A minibinder against a short-chain dehydrogenase/reductase

A loop phenylalanine, close to several methionines, marked the binding site on the target, a short-chain dehydrogenase/reductase (SDR) from the Terrabacteria group. All structures and binding effects described here came from prediction, and none was measured.

Target: MDFAGKTALVTGSGAIGGLGHATARVLAAQGADLILTGTDPERGAQVVRDLTSGETTGTVRFVTADVTDPAAVQRLAEDAGAVDILINNASVMTFAPTTEQDLASYDASFAVNVRAPFLLTAQLAPKMAASGGGSIVNVSSTAAGLGMPGMAVYGATKTALESLTRTWAAEFASSGVRVNAVAPGPMRTSKVVAAMGPDMGGMGLTTALKRTADPDEVAHVVAFLAGDRAGYVTGAVVAADGGRTAI

Starting binder: GRRVSFASRSVDREAFDRVLERVERLLDSGSDSPDSLEEIALYMAALIEFAYFHPDREMADRALDLAAKLRAAKGLDLVFDDDDGGLVRIRRR

Here is the predicted structure of the unmutated complex.
């Protein structure tokens, strides 16, 4: 049980079928105590029930928080306390030509993708340090490394998060806190499968592996970076994208 | 090998075209009902994710054109909130 006695806060984990849910499941299966969060308490309760429906060795609880609100993020960090693991997975994507991008969506994207991880890290990393160390994993995207029309804001936010990953790794290394990012490629999340079917056509054709990923495949990379077996890995941005950005 | 490449592109384009056409029909209907807007949001999310990871740049361009049509015709912005596992929202400007 790689995560027995460890507590993990996973943002963007308030609904079944995404990467946050898959990451929480992988960590829970390895003995972690979990703090989940999202905007809808009913959907959050469904995730808790799913994760606790079998034999469980750790606790699972859900905290309702809208991370666009800085005060809500501060309360979330206070409620979470001294966690061992922070997974910054909550994300917003807006899709528009640069010449037509509305400022409200621009601001919301930076609030969720950049400021919320910043505020959580600022409050939780010192607590991790005081407890002997910890691990932060930031969920980026291949959009940080590729020029994609319509993705200007989203790509910029993920690039900013990758820059913060490197700076935080440097700042917190002496405190025993490692900080890394995962940049996922195309995943078979429930929303994409619902829209395009379980085969998802050729979404994976741009990857070297010529397939999409199950969210669990990416979640295992997140869990590896979160765990003690990655003890020499900090400041890294790890592509989990089937080779998409290598070609 | 090569069959998967060509057949997959044809199938991918057909699936993409069907979803795109459905969104265009919903727009042309003029309905602003919550159900119509939610369906548009779901399918736009799929089109964008599909085009983002598909090798044919034309699909990305078509998704952008459709997003521009949504703004022009309905005054709507597309926001995809992954905080709750990929929840999609459409917001008025």
């Amino acid at each position: 049980m790689d995560f027995a006695g460890k507590t993990a806060l996973v943002t963007g984990s308030g609904a079944i079928g995404g990467l946050g849910h898959a990451t929480a499941r992988v960590l829970a299966a390895q003995g972690a105590d979990l703090i989940l969060t999202g905007t809808d308490p009913e959907r959050g309760a469904q995730v808790v029930r799913d994760l606790t429906s079998g034999e469980t060795t750790g606790t699972v609880r859900f905290v309702t928080a809208d991370v666009t609100d800085p005060a809500a993020v501060q309360r979330l960090a206070e409620d979470a306390g001294a966690v061992d693991i922070l997974i910054n997975n909550a994300s917003v994507m807006t899709f528009a030509p640069t010449t037509e991008q509305d400022l409200a969506s621009y601001d919301a994207s930076f609030a969720v993708n950049v400021r919320a991880p910043f505020l959580l890290t600022a409050q939780l990393a010192p607590k991790m340090a005081a407890s002997g160390g910890g691990s932060i994993v930031n969920v980026s995207s291949t959009a940080a490394g590729l020029g994609m029309p319509g993705m200007a804001v989203y790509g910029a936010t993920k690039t900013a998060l990758e820059s913060l990953t490197r700076t935080w790794a440097a700042e917190f290394a002496s405190s025993g806190v490692r900080v890394n990012a995962v940049a996922p490629g195309p995943m078979r999340t429930s929303k994409v499968v619902a829209a395009m079917g379980p085969d998802m056509g050729g979404m994976g054709l741009t990857t070297a592996l010529k397939r999409t990923a199950d969210p669990d495949e990416v979640a295992h990379v997140v869990a590896f970076l979160a765990g003690d077996r990655a003890g020499y890995v900090t400041g890294a941005v790890v592509a989990a994208d089937g080779g998409r950005t290598a070609i | 090998g090569r069959r998967v490449s060509f057949a997959s592109r044809s199938v991918d384009r057909e699936a993409f075209d069907r979803v795109l056409e459905r969104v265009e029909r919903l727009l042309d209907s003029g309905s602003d009902s919550p159900d119509s807007l939610e369906e548009i949001a779901l399918y736009m999310a799929a089109l964008i994710e599909f085009a983002y990871f598909h090798p044919d740049r034309e699909m990305a361009d078509r998704a952008l054109d459709l997003a521009a049509k949504l703004r022009a015709a309905k005054g709507l912005d597309l926001v995809f909130d992954d905080d709750d596992g990929g929840l999609v929202r459409i917001r008025r400007r």

The 93-residue binder laid its second and third helices around target Phe95, Met148 and Met151, while its first strand paired with target Met93. Each design applied swaps to the baseline, the best binder up to that point.

The first design combined Glu49Asp, Phe53Arg and Phe80Met, and predicted affinity fell. Binder Glu49 had rested against target Val192 and Met203, Phe53 against Gly185, Pro186 and Met203, and Phe80 against Met93. The variant could not be placed reliably, so its contacts offered no explanation.

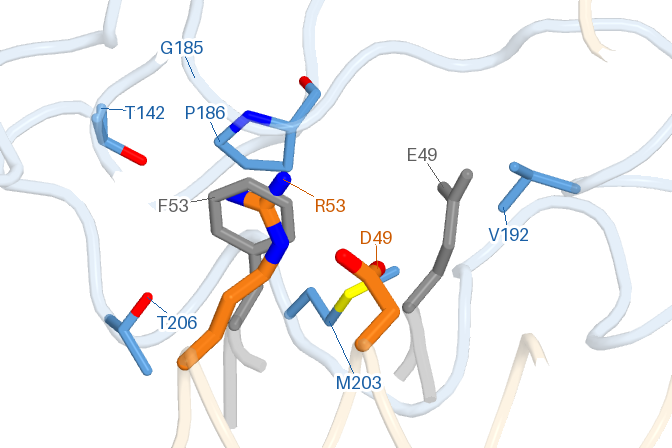
Phe53Arg and Glu49Asp near target Pro186, Val192 and Met203, with old side chains gray, new ones orange and target residues blue. Here and below, any dashes link polar atoms that lie close in one sampled model; the text follows the consensus of the predictions, so the two can differ.

With Pro55Arg and Asp77Ser, predicted affinity rose sharply. In the binder's loops, Pro55 had touched target Thr206, whereas Arg55 hydrogen-bonded to the backbone of target Gly147, despite the like charge of Arg244 nearby. Binder Asp77 had sat close to target Asp102, and Ser77 turned that likely repulsion into a hydrogen bond. Either swap could have driven the gain, and both entered the baseline.

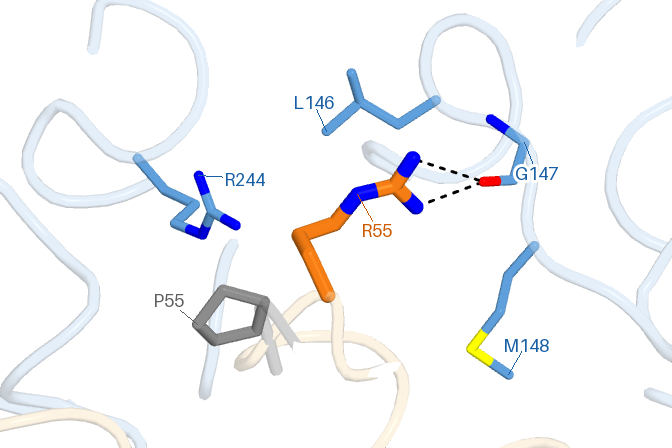
Pro55Arg near target Gly147 and Arg244, with the old binder laid onto the new pose.

Leu47Ile with Arg71Glu left predicted affinity about level and was not kept. Binder position 47 went from grazing target Met196 to no lasting contact. On the third helix, Glu71 gave up the salt bridge from Arg71 to target Glu100 and only brushed Phe95, suggesting that the bridge contributed little.

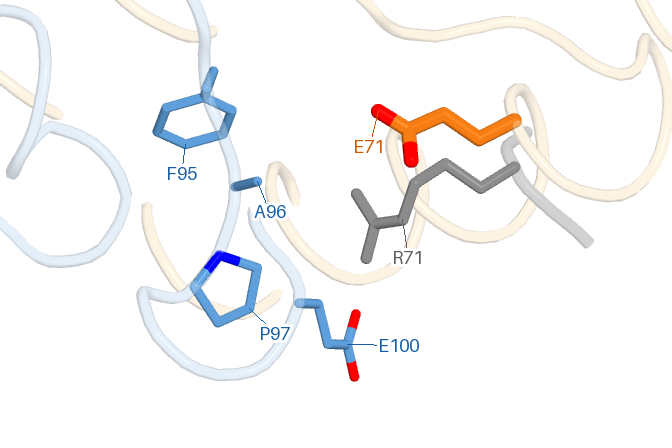
Arg71Glu near target Phe95 and Glu100.

Phe53Glu, Leu64Phe and Asp84Thr together were predicted to weaken binding. Binder Glu53 put a charge against nonpolar target Pro186 and Met203 and lost a backbone hydrogen bond to Arg244. Binder Phe64 added target Gly150 to the leucine's contacts, and Thr84 lay against target Ala15 instead of Arg43. No single swap could be blamed.

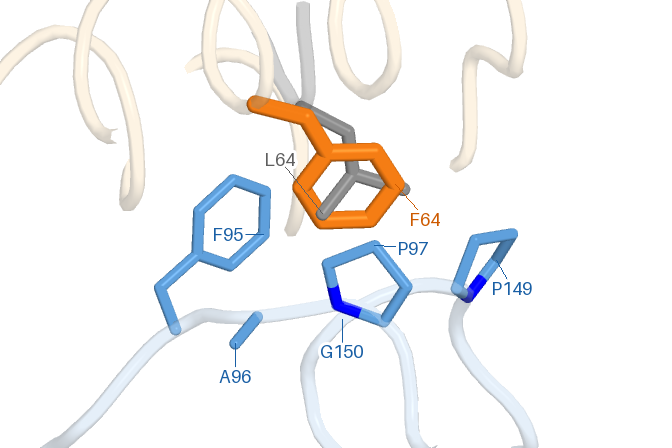
Leu64Phe among target Phe95, Pro97, Pro149 and Gly150.

Predicted affinity hardly moved with Glu49Lys and Arg92Glu, so the baseline stood. Binder Lys49 leaned on target Met203 as the glutamate had, perhaps because the carbon stem mattered more than the charge. Neither residue at binder position 92 held a contact with the target.

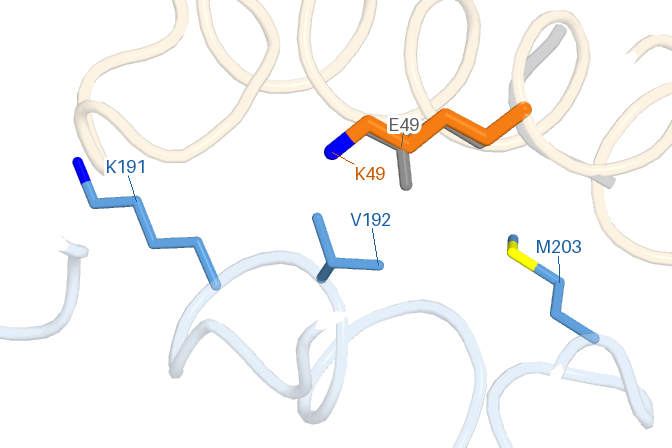
Glu49Lys near target Val192 and Met203.

Val79Leu, made alone, increased predicted affinity and joined the baseline. On the binder's first strand, valine had touched target Val92 and Ser105. Leucine kept both and reached Thr94, while neighboring binder Leu78 gained contact with target Phe95. The longer nonpolar side chain probably filled the space beside the target strand more fully.

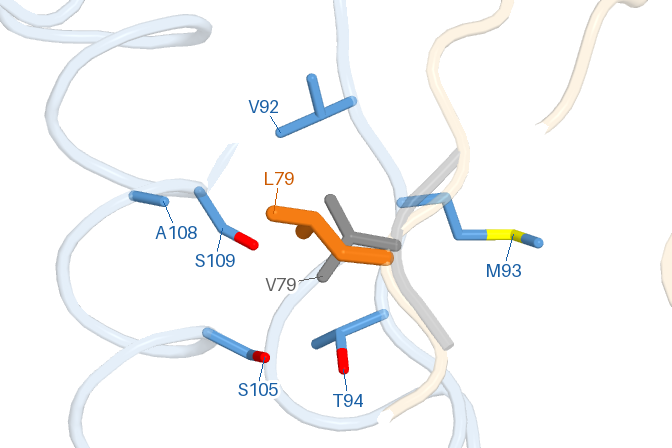
Val79Leu beside target Val92, Thr94 and Ser105.

The design with Tyr43Phe, Ala51Gly and Arg57Lys was far inferior by the score. Binder Phe43 still met target Ala195, and position 51 still skimmed Met148, but Lys57 lost the arginine's contact with target Pro149. Glycine may also have loosened the second helix, since it favors helices less than alanine. The modest contact changes did not account for so large a drop.

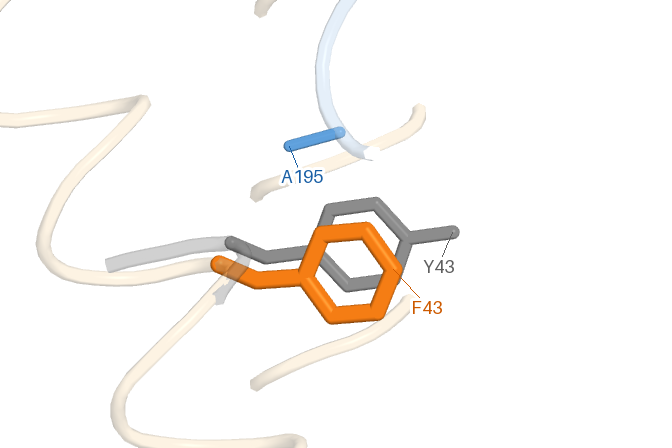
Tyr43Phe beside target Ala195.

Gly86Met made no clear difference to predicted affinity and was set aside. The binder's loop glycine had been at the fringe of target Lys191, and methionine found no stable partner, so its extra nonpolar surface apparently went unused.

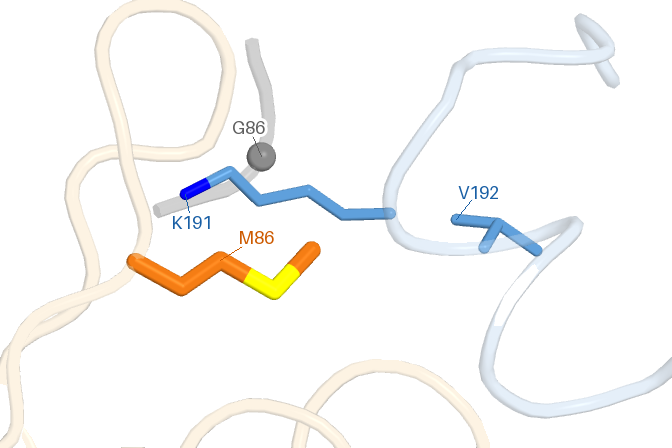
Gly86Met near target Lys191 and Val192, with the old binder laid onto the new pose.

For Leu79Glu, predicted affinity was lower. Binder Glu79 hydrogen-bonded to target Ser105 and still touched Val92, but the contact with Thr94 disappeared, as did that between binder Leu78 and target Phe95. Both had arrived with leucine. The new bond probably could not repay the lost packing and the cost of partly burying a charge.

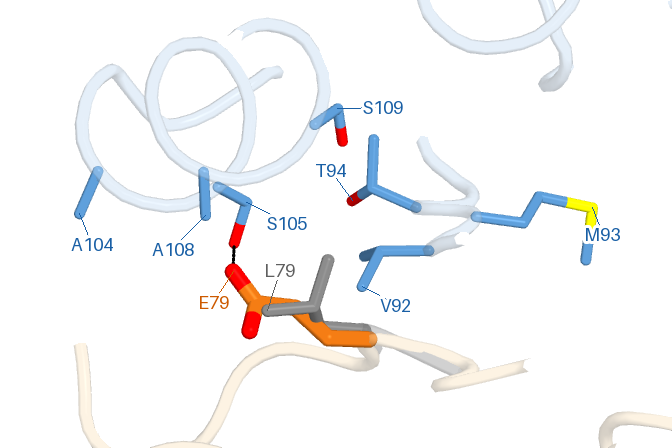
Leu79Glu beside target Val92, Thr94 and Ser105.

Leu42Thr, Tyr52Phe and Asp83Asn were jointly predicted to strengthen binding and were carried forward. Binder Thr42 stayed against target Lys191. Binder Phe52 lost the tyrosine's hydrogen bonds to target Thr142 and Ala143 but remained nestled among those residues, Leu146, Met148 and Met151, so this largely nonpolar pocket seemed not to need the hydroxyl. Binder Asn83 left target Gly12 and Ala90 to hydrogen-bond with the backbones of Leu19 and Asn89. The credit could not be divided.

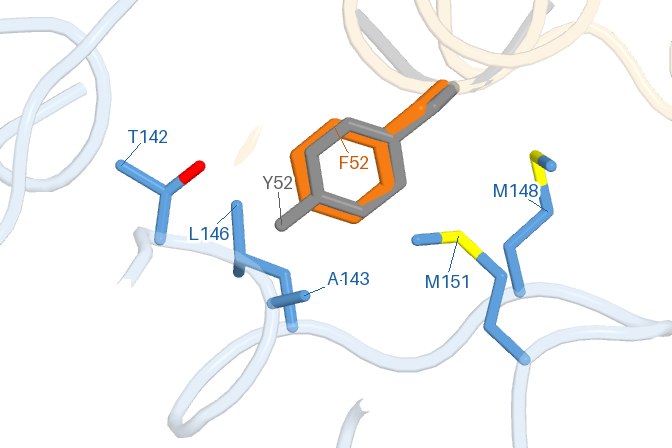
Tyr52Phe among target Thr142, Ala143, Leu146, Met148 and Met151.

Predicted affinity decreased with Ile48Trp and Ala51Ser. On the second helix, Trp48 kept target Phe95 but traded Met93 for Met151, and Ser51 drew back from target Met148, which alanine had touched firmly. The large ring may have fitted poorly, or the hydroxyl may have been ill suited to a methionine neighbor.

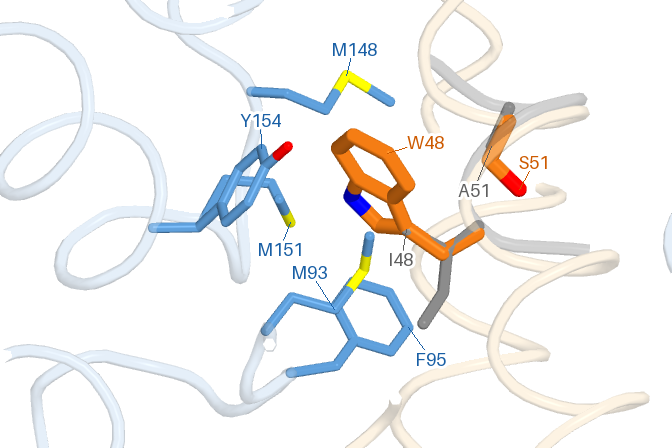
Ile48Trp and Ala51Ser near target Met93, Phe95, Met148 and Met151.

The combination of Phe80Ile, Asn83Asp and Asp84Thr was superior by the score and became the baseline. Binder Ile80 preserved the backbone pairing with target Met93 without the ring's packing; its branched shape generally suits strands. The restored Asp83 dropped the asparagine's hydrogen bonds and returned to target Gly12, which Asp84 had been touching, while Thr84 only grazed Ala15, Arg43 and Lys191. Binder Ile90 gained target Ala104, but the contacts did not clearly explain the improvement.

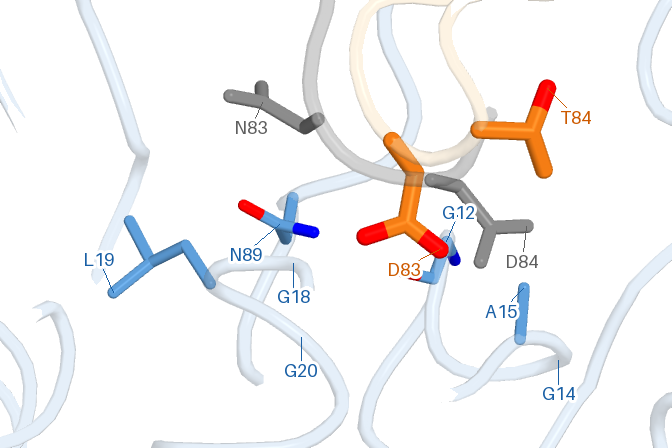
Asn83Asp and Asp84Thr near target Gly12, Ala15, Leu19 and Asn89.

Leu64Phe, now on its own, lowered predicted affinity. On the third helix, leucine had fitted against target Phe95, Ala96, Pro97 and Pro149. The ring kept these and added Gly150, but binder Ala60 lost target Met148. Extra bulk may have nudged the helix away from its seat.

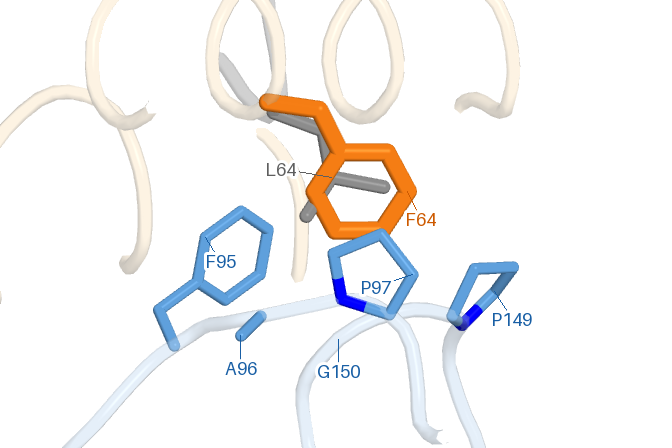
Leu64Phe against target Phe95, Ala96, Pro97, Pro149 and Gly150.

When Ala15Gln and Ala60Phe accompanied Leu64Phe, predicted affinity fell. Binder Gln15 hydrogen-bonded to the backbone of target Gly201, which alanine had only brushed. Binder Phe60 spread from target Met148 onto Phe95 and Pro149, and Phe64 again reached Gly150. However, binder Ala51 lost target Met148 and Arg55 lost its bond to Gly147, suggesting that the rings displaced their neighbors.

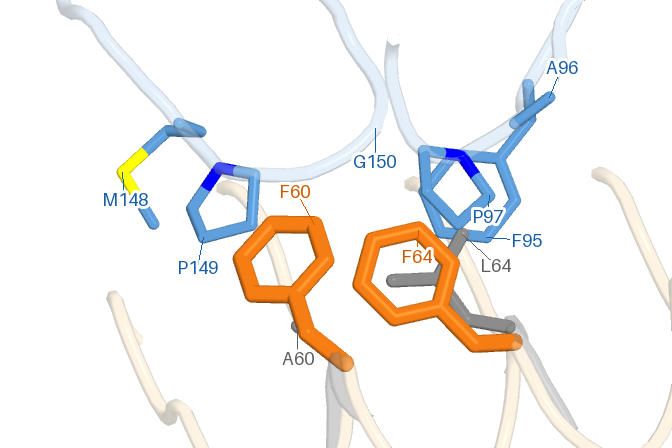
Leu64Phe and Ala60Phe near target Phe95, Met148 and Pro149.

Val19Ala with Ala60Phe and Leu64Phe was also inferior by the score. Shortening position 19, on the binder's first helix, loosened its contact with target Met196. The rings made the same contacts as before, while binder Ala51 lost target Met148 and Phe52 lost Met151, again consistent with crowding.

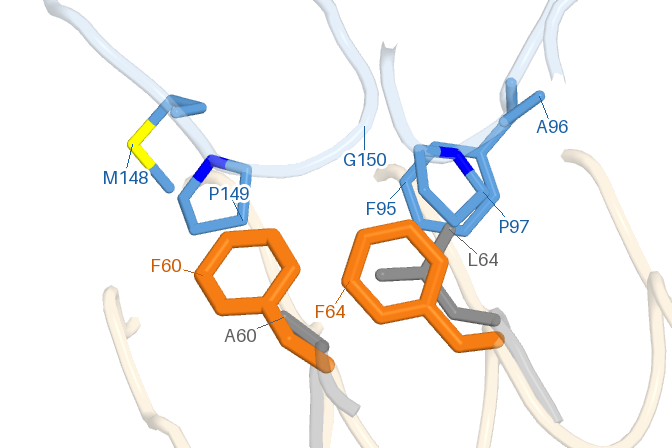
Leu64Phe and Ala60Phe beside target Phe95, Pro97, Met148 and Gly150.

Tyr43Val with Gly85Asp was predicted to weaken binding. Binder Val43 scarcely reached target Ala195, where the tyrosine had rested, and Asp85, like glycine, only skirted target Lys191, forming no salt bridge. Lost packing or a less flexible loop could have been responsible.

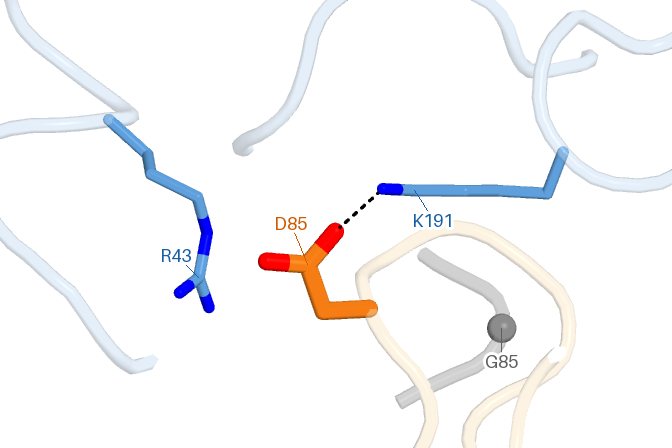
Gly85Asp near target Arg43 and Lys191.

The best binder overall was the twelfth design, which carried Leu42Thr, Tyr52Phe, Pro55Arg, Asp77Ser, Val79Leu, Phe80Ile and Asp84Thr. Its modelled interface was confident, and its predicted affinity was far higher than the starting binder's.

Final binder: GRRVSFASRSVDREAFDRVLERVERLLDSGSDSPDSLEEIATYMAALIEFAFFHRDREMADRALDLAAKLRAAKGLSLLIDDDTGGLVRIRRR

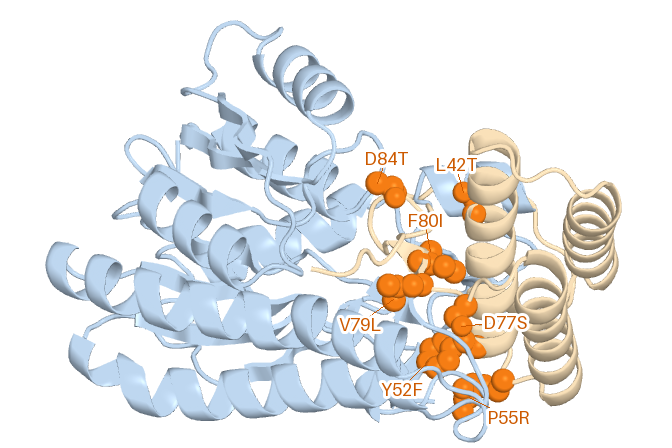
The final complex, with the target pale blue, the binder pale orange and side chains that differ from the start as orange spheres.

The predictions favored a closely fitted nonpolar core: binder Ile48 and Leu64 against target Phe95, small alanines at 51 and 60 beside target Met148, and aromatic rings at 52 and 53 by target Met151 and Pro186, respectively. Along the target strand, they favored backbone pairing from binder position 80 to Met93, and leucine over valine or glutamate at 79. At the edges, they favored the combination of binder Arg55, bonding to the target Gly147 backbone, and neutral Ser77 facing target Asp102. Charge reversals at binder positions 49, 71 and 92 appeared tolerated. They disfavored phenylalanine at 64 and, with less certainty because those swaps came in groups, bulky rings at 48 or 60, charge at 53, and glycine or serine at 51.